The binder covers a mixed surface on tRNA-specific adenosine deaminase: a helix bearing aromatic and aliphatic side chains, the loop leading into it, and a neighbouring strand whose backbone is open to hydrogen bonds. Charged residues ring this patch, and the binder, an 80-residue minibinder, meets it mainly with helices 2 and 4.

Target sequence: MNKKSQRTRPNWDEYFMQILATVSTRATCDRGYSGSIIVRDKRILSTGYVGAPAGLPHCDEVGHEMHQVTNEDGSVSNHCIRTTHAEQNAIVNAAREGIAINGATVYCQMEPCYTCAKLIINAGIIRVVCNNLYHRAQRSREIFKMANVELVVLNDSEEQYSNK

Starting binder sequence: NRLRDRLEAALDAGDEDAQINAALQLVTESEESAQEALELLLRSSGSIVRRLFDIAVFHLERRSDDPSIAERYRERGAQQ

Here is the predicted structure of the unmutated complex.
Amino acid sequence: MNKKSQRTRPNWDEYFMQILATVSTRATCDRGYSGSIIVRDKRILSTGYVGAPAGLPHCDEVGHEMHQVTNEDGSVSNHCIRTTHAEQNAIVNAAREGIAINGATVYCQMEPCYTCAKLIINAGIIRVVCNNLYHRAQRSREIFKMANVELVVLNDSEEQYSNK
Amino acid sequence: NRLRDRLEAALDAGDEDAQINAALQLVTESEESAQEALELLLRSSGSIVRRLFDIAVFHLERRSDDPSIAERYRERGAQQ
């Protein structure tokens, strides 16, 4: 029998990560880390991106509301507190649309923060796939392990692949 | 089809967030739904619409055993 193609298709995680890039283009207050999609049985159930709550002004309209966080190493990070995270928005969008996400996989750019990890667990998500490590994700990794949520990081290489 | 109607309304309104959410759900629902999404996307323009169109074509290629379906859409999209 003939062969159609010698090219290797991306595996499903690589494919959904490519789709994530389109969702991420809607984020205006993050440097490209800000989309999420929820998938089960190869179907996209929900999407989300970082942004202000529905009906409120976005950061590109009224500016950031920055909150300083002192990291464990003594350094200071600034985070906009106006916005809801992409993972959070994907979960609540599914809830708003009446779509069950138990048993699903979440795709996101970076390892989830601790708050997102708690929500992911309680949503019944069983697997998280992200492109990059997040330096403050240690607690998230711990609770994912304890909750039997698989965490997959596809790329932990140099920043030439991430827009930090 | 509720997803189809939502996508059409989002395209008519220029609501890019609704376009992304509805299109990605519709495209991945079934092969027939992917073709429905493609037909709606061909009637619209914009950078998000183009990206959604390319995704839908990729999805058809991955899910369908008939490569001519996606190729015909790719040809139609190239004329945009």
């Amino acid at each position: 029998m003939n062969k159609k193609s010698q090219r290797t298709r991306p595996n499903w995680d690589e494919y959904f990560m490519q789709i994530l890039a389109t969702v991420s283009t809607r984020a205006t207050c993050d440097r490209g880390y800000s989309g999420s999609i929820i998938v089960r049985d190869k179907r996209i159930l929900s999407t989300g991106y970082v942004g202000a709550p529905a009906g409120l002004p976005h950061c590109d309209e009224v500016g950031h509301e920055m909150h300083q966080v002192t990291n464990e190493d003594g350094s200071v990070s600034n985070h906009c507190i106006r916005t809801t995270h992409a993972e959070q928005n994907a979960i609540v969008n599914a809830a708003r649309e009446g779509i069950a996400i138990n048993g699903a996989t979440v795709y996101c750019q970076m390892e989830p923060c601790y708050t997102c990890a708690k929500l992911i667990i309680n949503a019944g998500i069983i697997r998280v796939v992200c492109n990059n490590l997040y330096h403050r994700a240690q607690r998230s990794r711990e609770i994912f392990k304890m909750a039997n949520v698989e965490l997959v990081v596809l790329n932990d290489s140099e920043e030439q692949y991430s827009n930090k | 089809n509720r997803l189809r109607d939502r996508l059409e309304a989002a395209l008519d309104a220029g609501d890019e967030d609704a376009q992304i959410n509805a299109a990605l759900q519709l495209v991945t629902e079934s092969e027939e739904s992917a073709q429905e999404a493609l037909e709606l996307l061909l009637r619209s323009s914009g950078s998000i619409v183009r990206r959604l169109f390319d995704i839908a074509v990729f999805h058809l290629e991955r899910r369908s055993d008939d490569p001519s379906i996606a190729e015909r859409y790719r040809e139609r999209g190239a004329q945009q």

All structures and outcomes here are a model's predictions, plausible but untested by experiment. Each round alters the working design, the best binder so far, and is judged against it.

## Round 1: L52->H

Binder L52, in helix 4, has no lasting contact with the target. With histidine here, predicted binding is greatly reduced, and the binder cannot be placed reliably. Interface contacts do not explain this, though the leucine may support the binder's own fold.

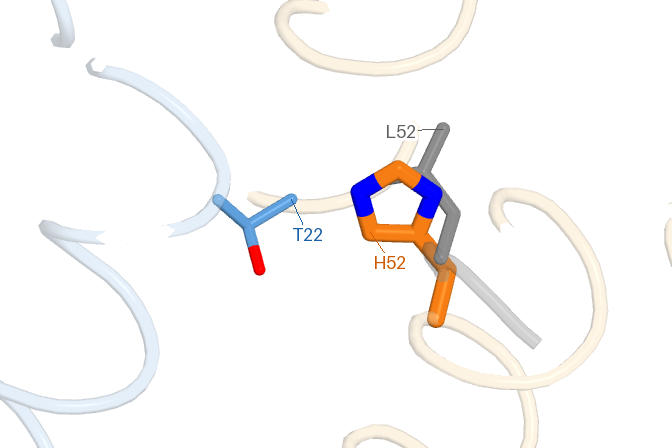
L52->H near target T22, with the old side chain gray, the new one orange and target residues blue. These views use one predicted model apiece and draw its polar contacts as dashes; the text counts only contacts that most of the models share.

## Round 2: L24->Y

Binder L24, in helix 2, rests against target I19 and I44. Computed binding goes down sharply with tyrosine. No dependable complex emerges, probably because the ring is too large for the space between the target's helix and strand.

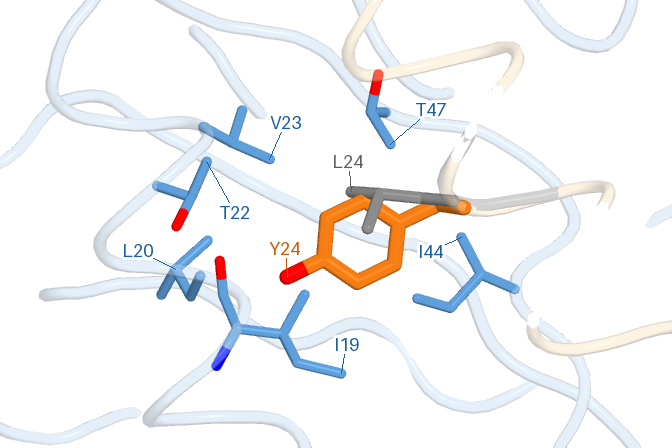
L24->Y laid onto the earlier design's pose, among target I19, V23, I44 and T47.

## Round 3: T28->W

In helix 2, T28 lies against target R43 and I44 and hydrogen-bonds to the I44 backbone. The variant is expected to be a far weaker binder, and its placement is uncertain. Tryptophan removes the hydroxyl and likely crowds a close approach to the strand.

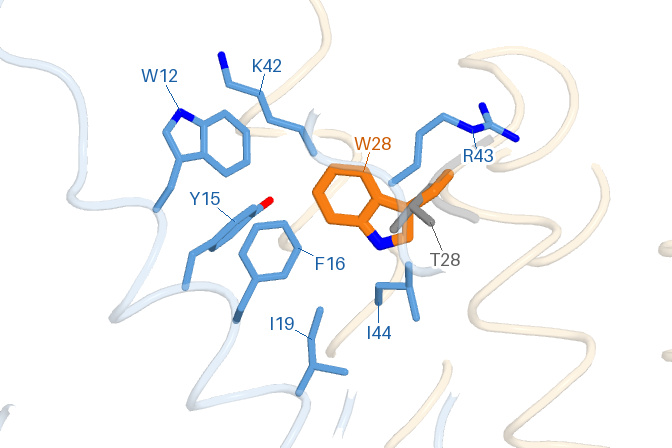
T28->W with target W12, Y15, R43 and I44.

## Round 4: E16->Y + L24->I

Binder E16, in helix 2, forms a salt bridge with target R26, while L24 touches target I19 and I44. The modelled interaction gets much weaker, leaving no clear binding arrangement. The lost charge, the reshaped hydrophobic side chain or both could be responsible.

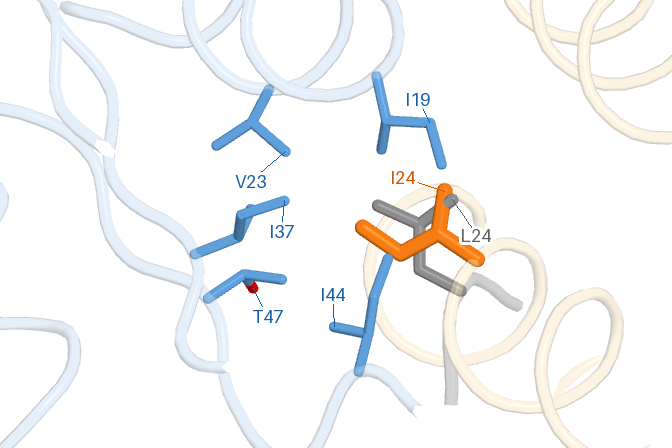
L24->I with target I19, V23, I44 and T47.

## Round 5: L24->K

Lysine replaces the leucine lying against target I19 and I44. This is predicted to weaken binding severely, and the binder finds no settled position. Burying a charge between two isoleucines is the likely cost.

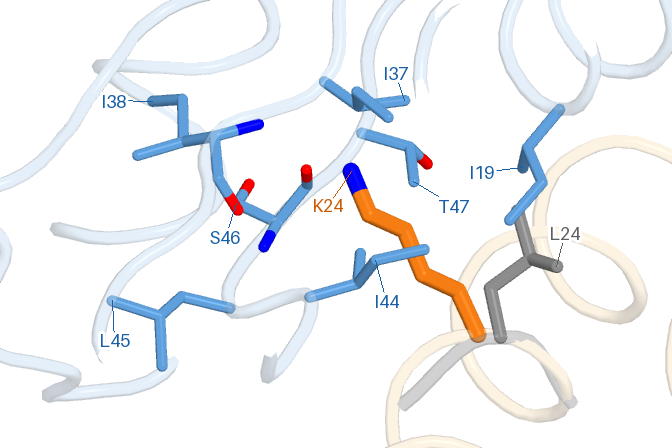
L24->K overlaid on the earlier design's pose, near target I19, I44 and T47.

## Round 6: L24->I

Isoleucine is now the only substitution, again facing target I19 and I44. Computed binding falls steeply, with no trustworthy complex. This change alone could therefore account for round 4, leaving the effect of E16->Y unknown. Isoleucine matches leucine in size but branches nearer the backbone, which suggests that shape matters here as well as hydrophobicity.

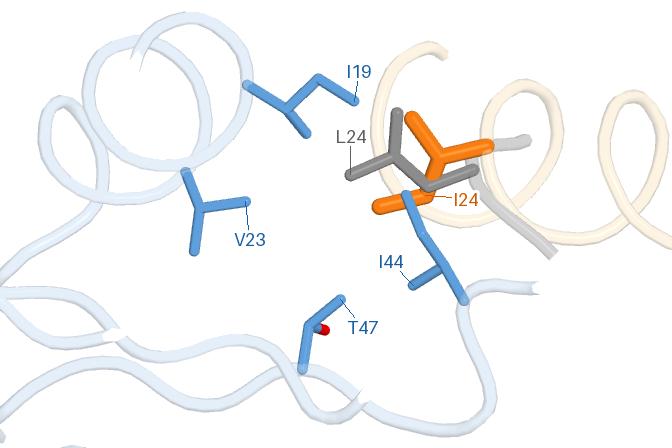
L24->I beside target I19, V23, I44 and T47.

## Round 7: Q25->V

Binder Q25, in helix 2, leans on target L45. With valine, predicted binding is reduced. The new side chain touches target I44 instead, and binder E29 gains a salt bridge with target R43. Valine may be too short to reach L45, and it is also less suited to a helix.

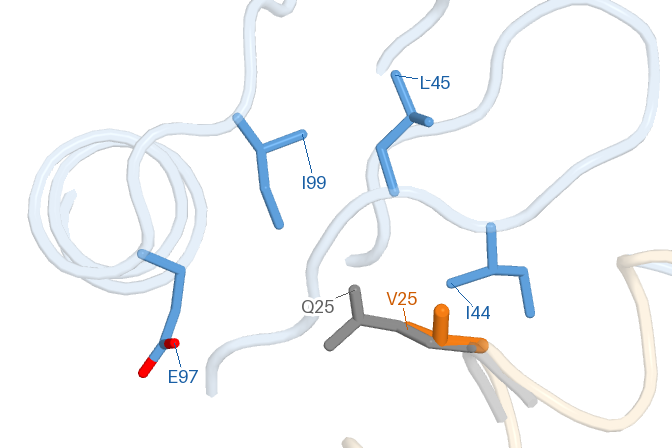
Q25->V with target I44, L45, E97 and I99.

## Round 8: L24->Y + Q25->N

These neighbours together cover target I19, I44 and L45. Replacing both makes the modelled interaction far weaker, and its geometry becomes unreliable. Tyrosine did as much alone, so little can be inferred about asparagine. The starting sequence remains the working design.

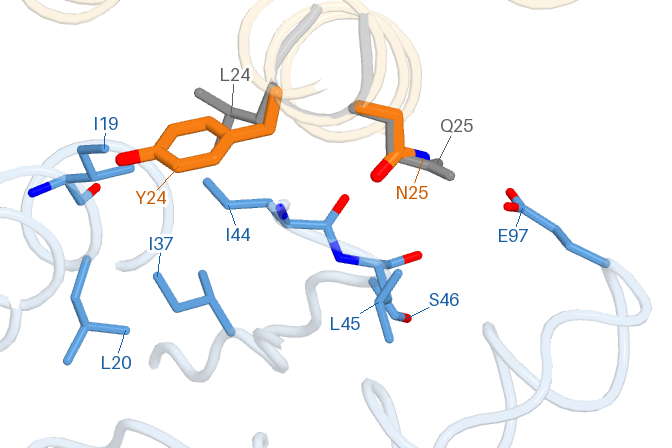
L24->Y + Q25->N laid onto the earlier design's pose, near target I19, I44, L45 and E97.

## Round 9: Q25->R

Arginine takes the place of the glutamine touching target L45. Predicted binding is improved, and the substitution enters the working design.

Binder R25 lies along target I44 and L45, hydrogen-bonds to the L45 backbone and forms a salt bridge with target E97. Elsewhere, binder R62 gains contact with target R9, and binder N21 loses its hydrogen bond to the target T47 backbone. Arginine probably suits this site because its long stem covers hydrophobic surface while its tip reaches polar partners.

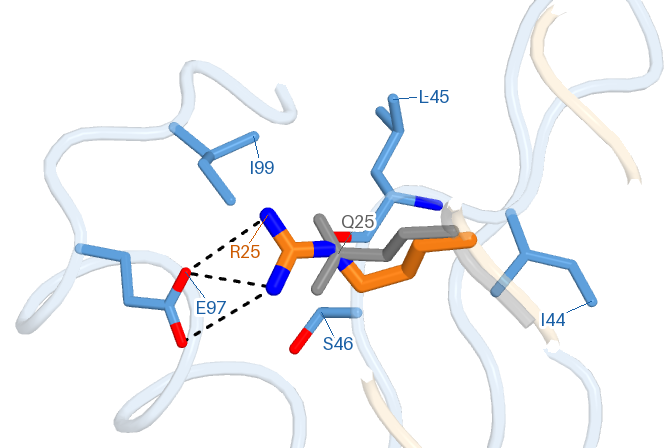
Q25->R with target I44, L45 and E97.

## Round 10: R63->V

Binder R63, in helix 4, sits against target W12. Computed binding goes up with valine, which is carried forward. V63 only grazes W12, while binder H59 and R62 lose packing against target W12 and R9, respectively. The contacts do not explain the gain, although less positive charge near target K42 might help.

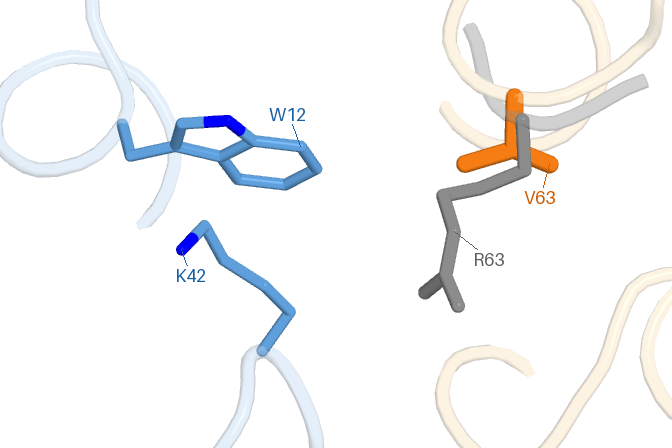
R63->V near target W12 and K42.

## Round 11: I48->Y

In helix 4, I48 just brushes target T25. Predicted binding is essentially unchanged by tyrosine, so isoleucine stays. The ring meets target T22 and R26, with a hydrogen bond to T25. Binder R51 also gains contact with T22, but binder L24 loses its contact with target I44. Gains at the rim may be offset at the centre.

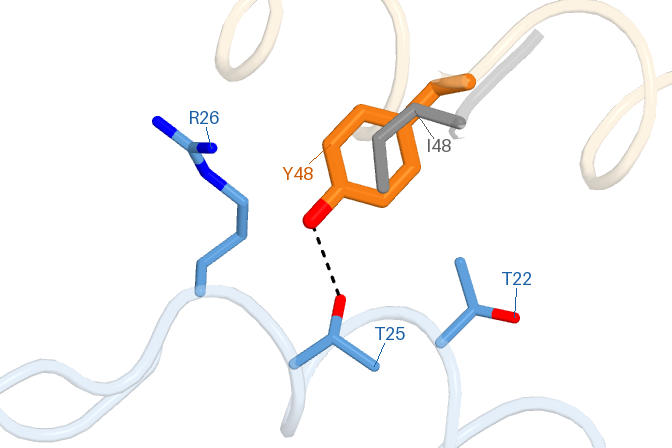
I48->Y with target T22, T25 and R26.

## Round 12: R6->E + R25->F

Binder R6, in helix 1, pairs with target E97, while R25 lies on target I44 and L45 and bonds to the L45 backbone. The pair of substitutions is predicted to weaken binding greatly, and no convincing complex forms. Glutamate could repel E97, and phenylalanine cannot supply arginine's hydrogen bond, but their effects cannot be separated.

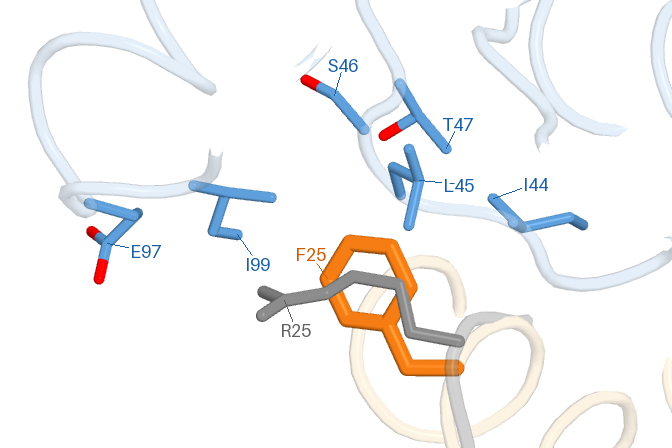
R25->F with target I44, L45 and E97.

## Round 13: R62->H + G77->A

Binder R62, in helix 4, rests on target W12 and Y15. It hydrogen-bonds to the target P10 backbone and, through its own backbone, to target R9. G77, in helix 5, makes no consistent target contact. The modelled interaction gets weaker, and neither substitution is kept.

H62 retains the aromatic contacts but loses both hydrogen bonds, while A77 stays off the interface. Losing hold of the loop is a plausible cause, though an effect of alanine is not excluded.

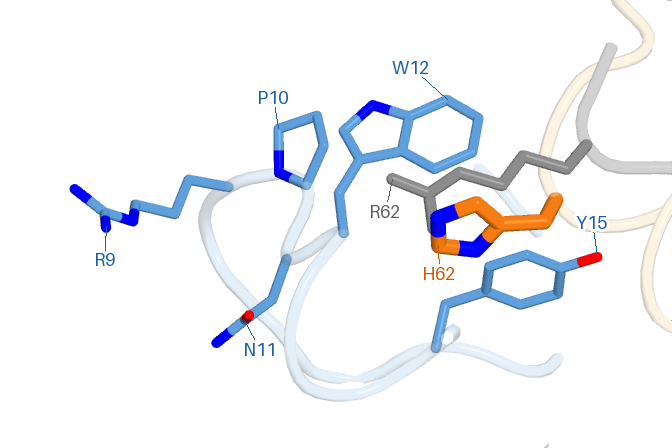
R62->H with target R9, P10, W12 and Y15.

## Round 14: R51->L + F58->E

Both positions are in helix 4, where R51 now skims target T25 and F58 lies against target P10 and Y15. The variant is expected to be a stronger binder and becomes the working design.

L51 settles against target T22, E58 hardly reaches Y15, and binder H59 regains contact with target W12. Leucine may suit the threonine's methyl group, and removing the phenyl ring may let the helix seat differently. Neither substitution can be credited alone.

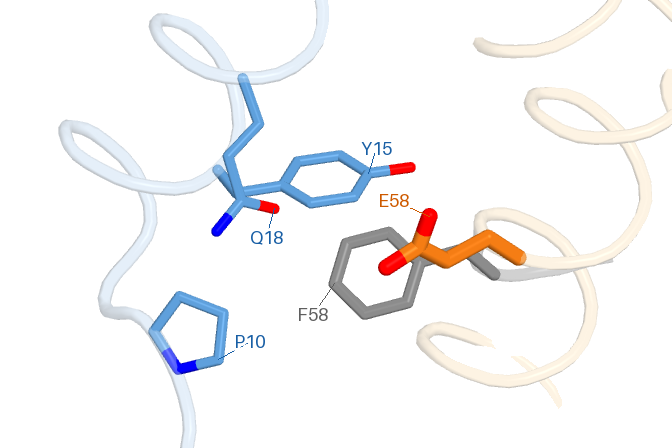
F58->E with target P10, Y15 and Q18.

## Round 15: L24->G + L51->F

Binder L24 now contacts target I19, I44 and T47, and L51 contacts target T22. Computed binding goes down, so both leucines stay.

F51 spreads over target T22, V23 and R26, but G24 scarcely meets I44. Binder I55 and H59 also lose contact with target I19 and W12, respectively. Glycine probably leaves a hollow that the larger ring cannot make up for, although the ring itself might displace helix 4.

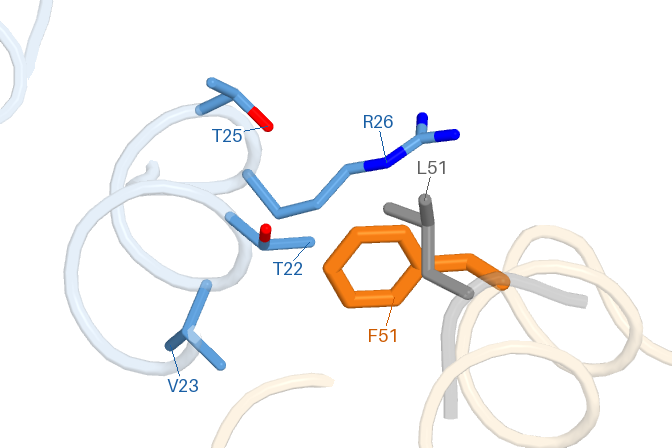
L51->F with target T22, V23 and R26.

## Round 16: E58->R + R62->Y

Binder E58 lightly touches target Y15. R62 contacts target W12 and Y15 and bonds to the loop, with its charge close to that of target R9. Predicted binding stays about level, and the working design is retained.

R58 hydrogen-bonds to target T22. Y62 fits against target R9, P10, W12 and Y15, keeps both loop hydrogen bonds and adds one to the W12 backbone. Why the extra contacts and the removal of a like-charge pairing bring no gain is unclear.

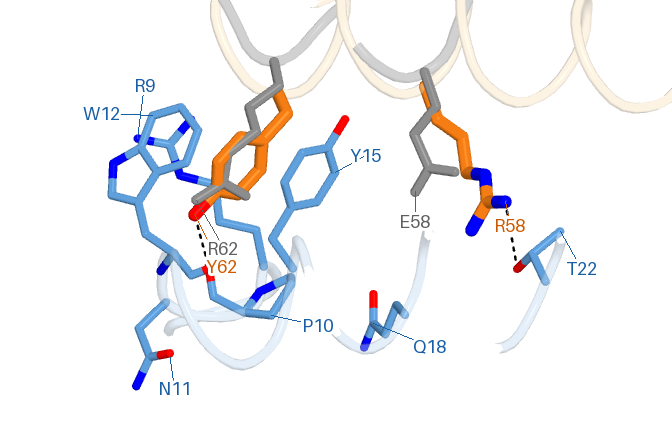
E58->R + R62->Y with target R9, P10, W12, Y15 and T22.

## Round 17: E16->D + R62->F

Binder E16 pairs with target R26, and R62 spans target R9, P10, W12 and Y15. The modelled interaction is about as strong as before, and the substitutions are not adopted.

The shorter D16 loses the salt bridge. F62 covers the same four target residues as arginine and keeps the hydrogen bond to R9, but not the one to P10. Binder R25, I55 and H59 each lose a contact. Aromatic packing and relief of repulsion with R9 may balance these losses.

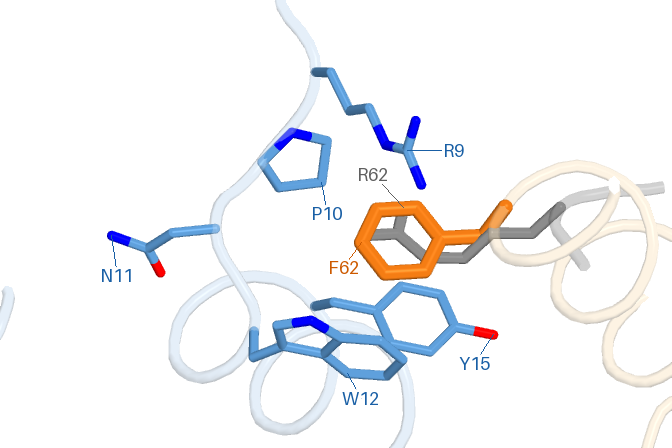
R62->F with target R9, P10, W12 and Y15.

## What the target wants

The best design overall comes from round 14 and carries Q25->R + R51->L + F58->E + R63->V. Its predicted binding is greatly improved over the start, and its interface is modelled with confidence.

Final binder sequence: NRLRDRLEAALDAGDEDAQINAALRLVTESEESAQEALELLLRSSGSIVRLLFDIAVEHLERVSDDPSIAERYRERGAQQ

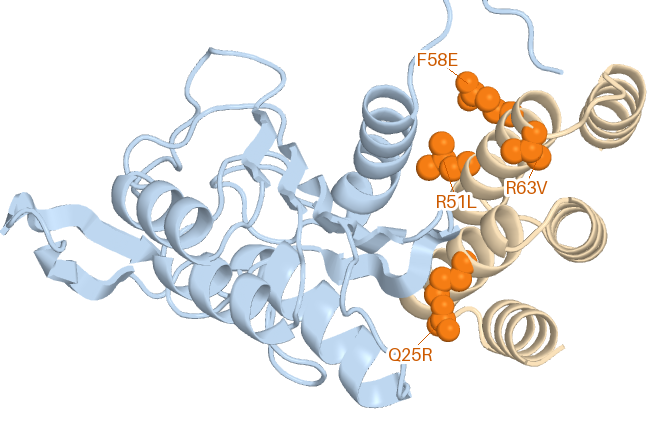
The final complex, with the target pale blue, the binder pale orange and side chains that differ from the start as orange spheres.

On binder helix 2, the predictions favor leucine at 24 against target I19 and I44, arginine at 25 reaching target L45 and E97, and a small hydrogen-bonding threonine at 28 beside the strand. Binder E16, D17 and N21 add polar links to target R26, Y49 and T47, respectively.

On helix 4, they favor aliphatic side chains at 51 and 55 over the target's T22 and I19 patch, with leucine at 51 supported only in combination with glutamate at 58. Binder H59 and position 62 cover target W12 and Y15. Position 62 seems to need a large side chain that preserves the backbone bond to target R9: arginine serves, as do tyrosine and phenylalanine in the pairs tried. At 63, valine is preferred to arginine.

The predictions argue against aromatic, charged or beta-branched residues at 24, and probably glycine too. They also disfavor valine at 25, a bulky ring at 28 and histidine at 52, even though that last position makes no steady contact with the target.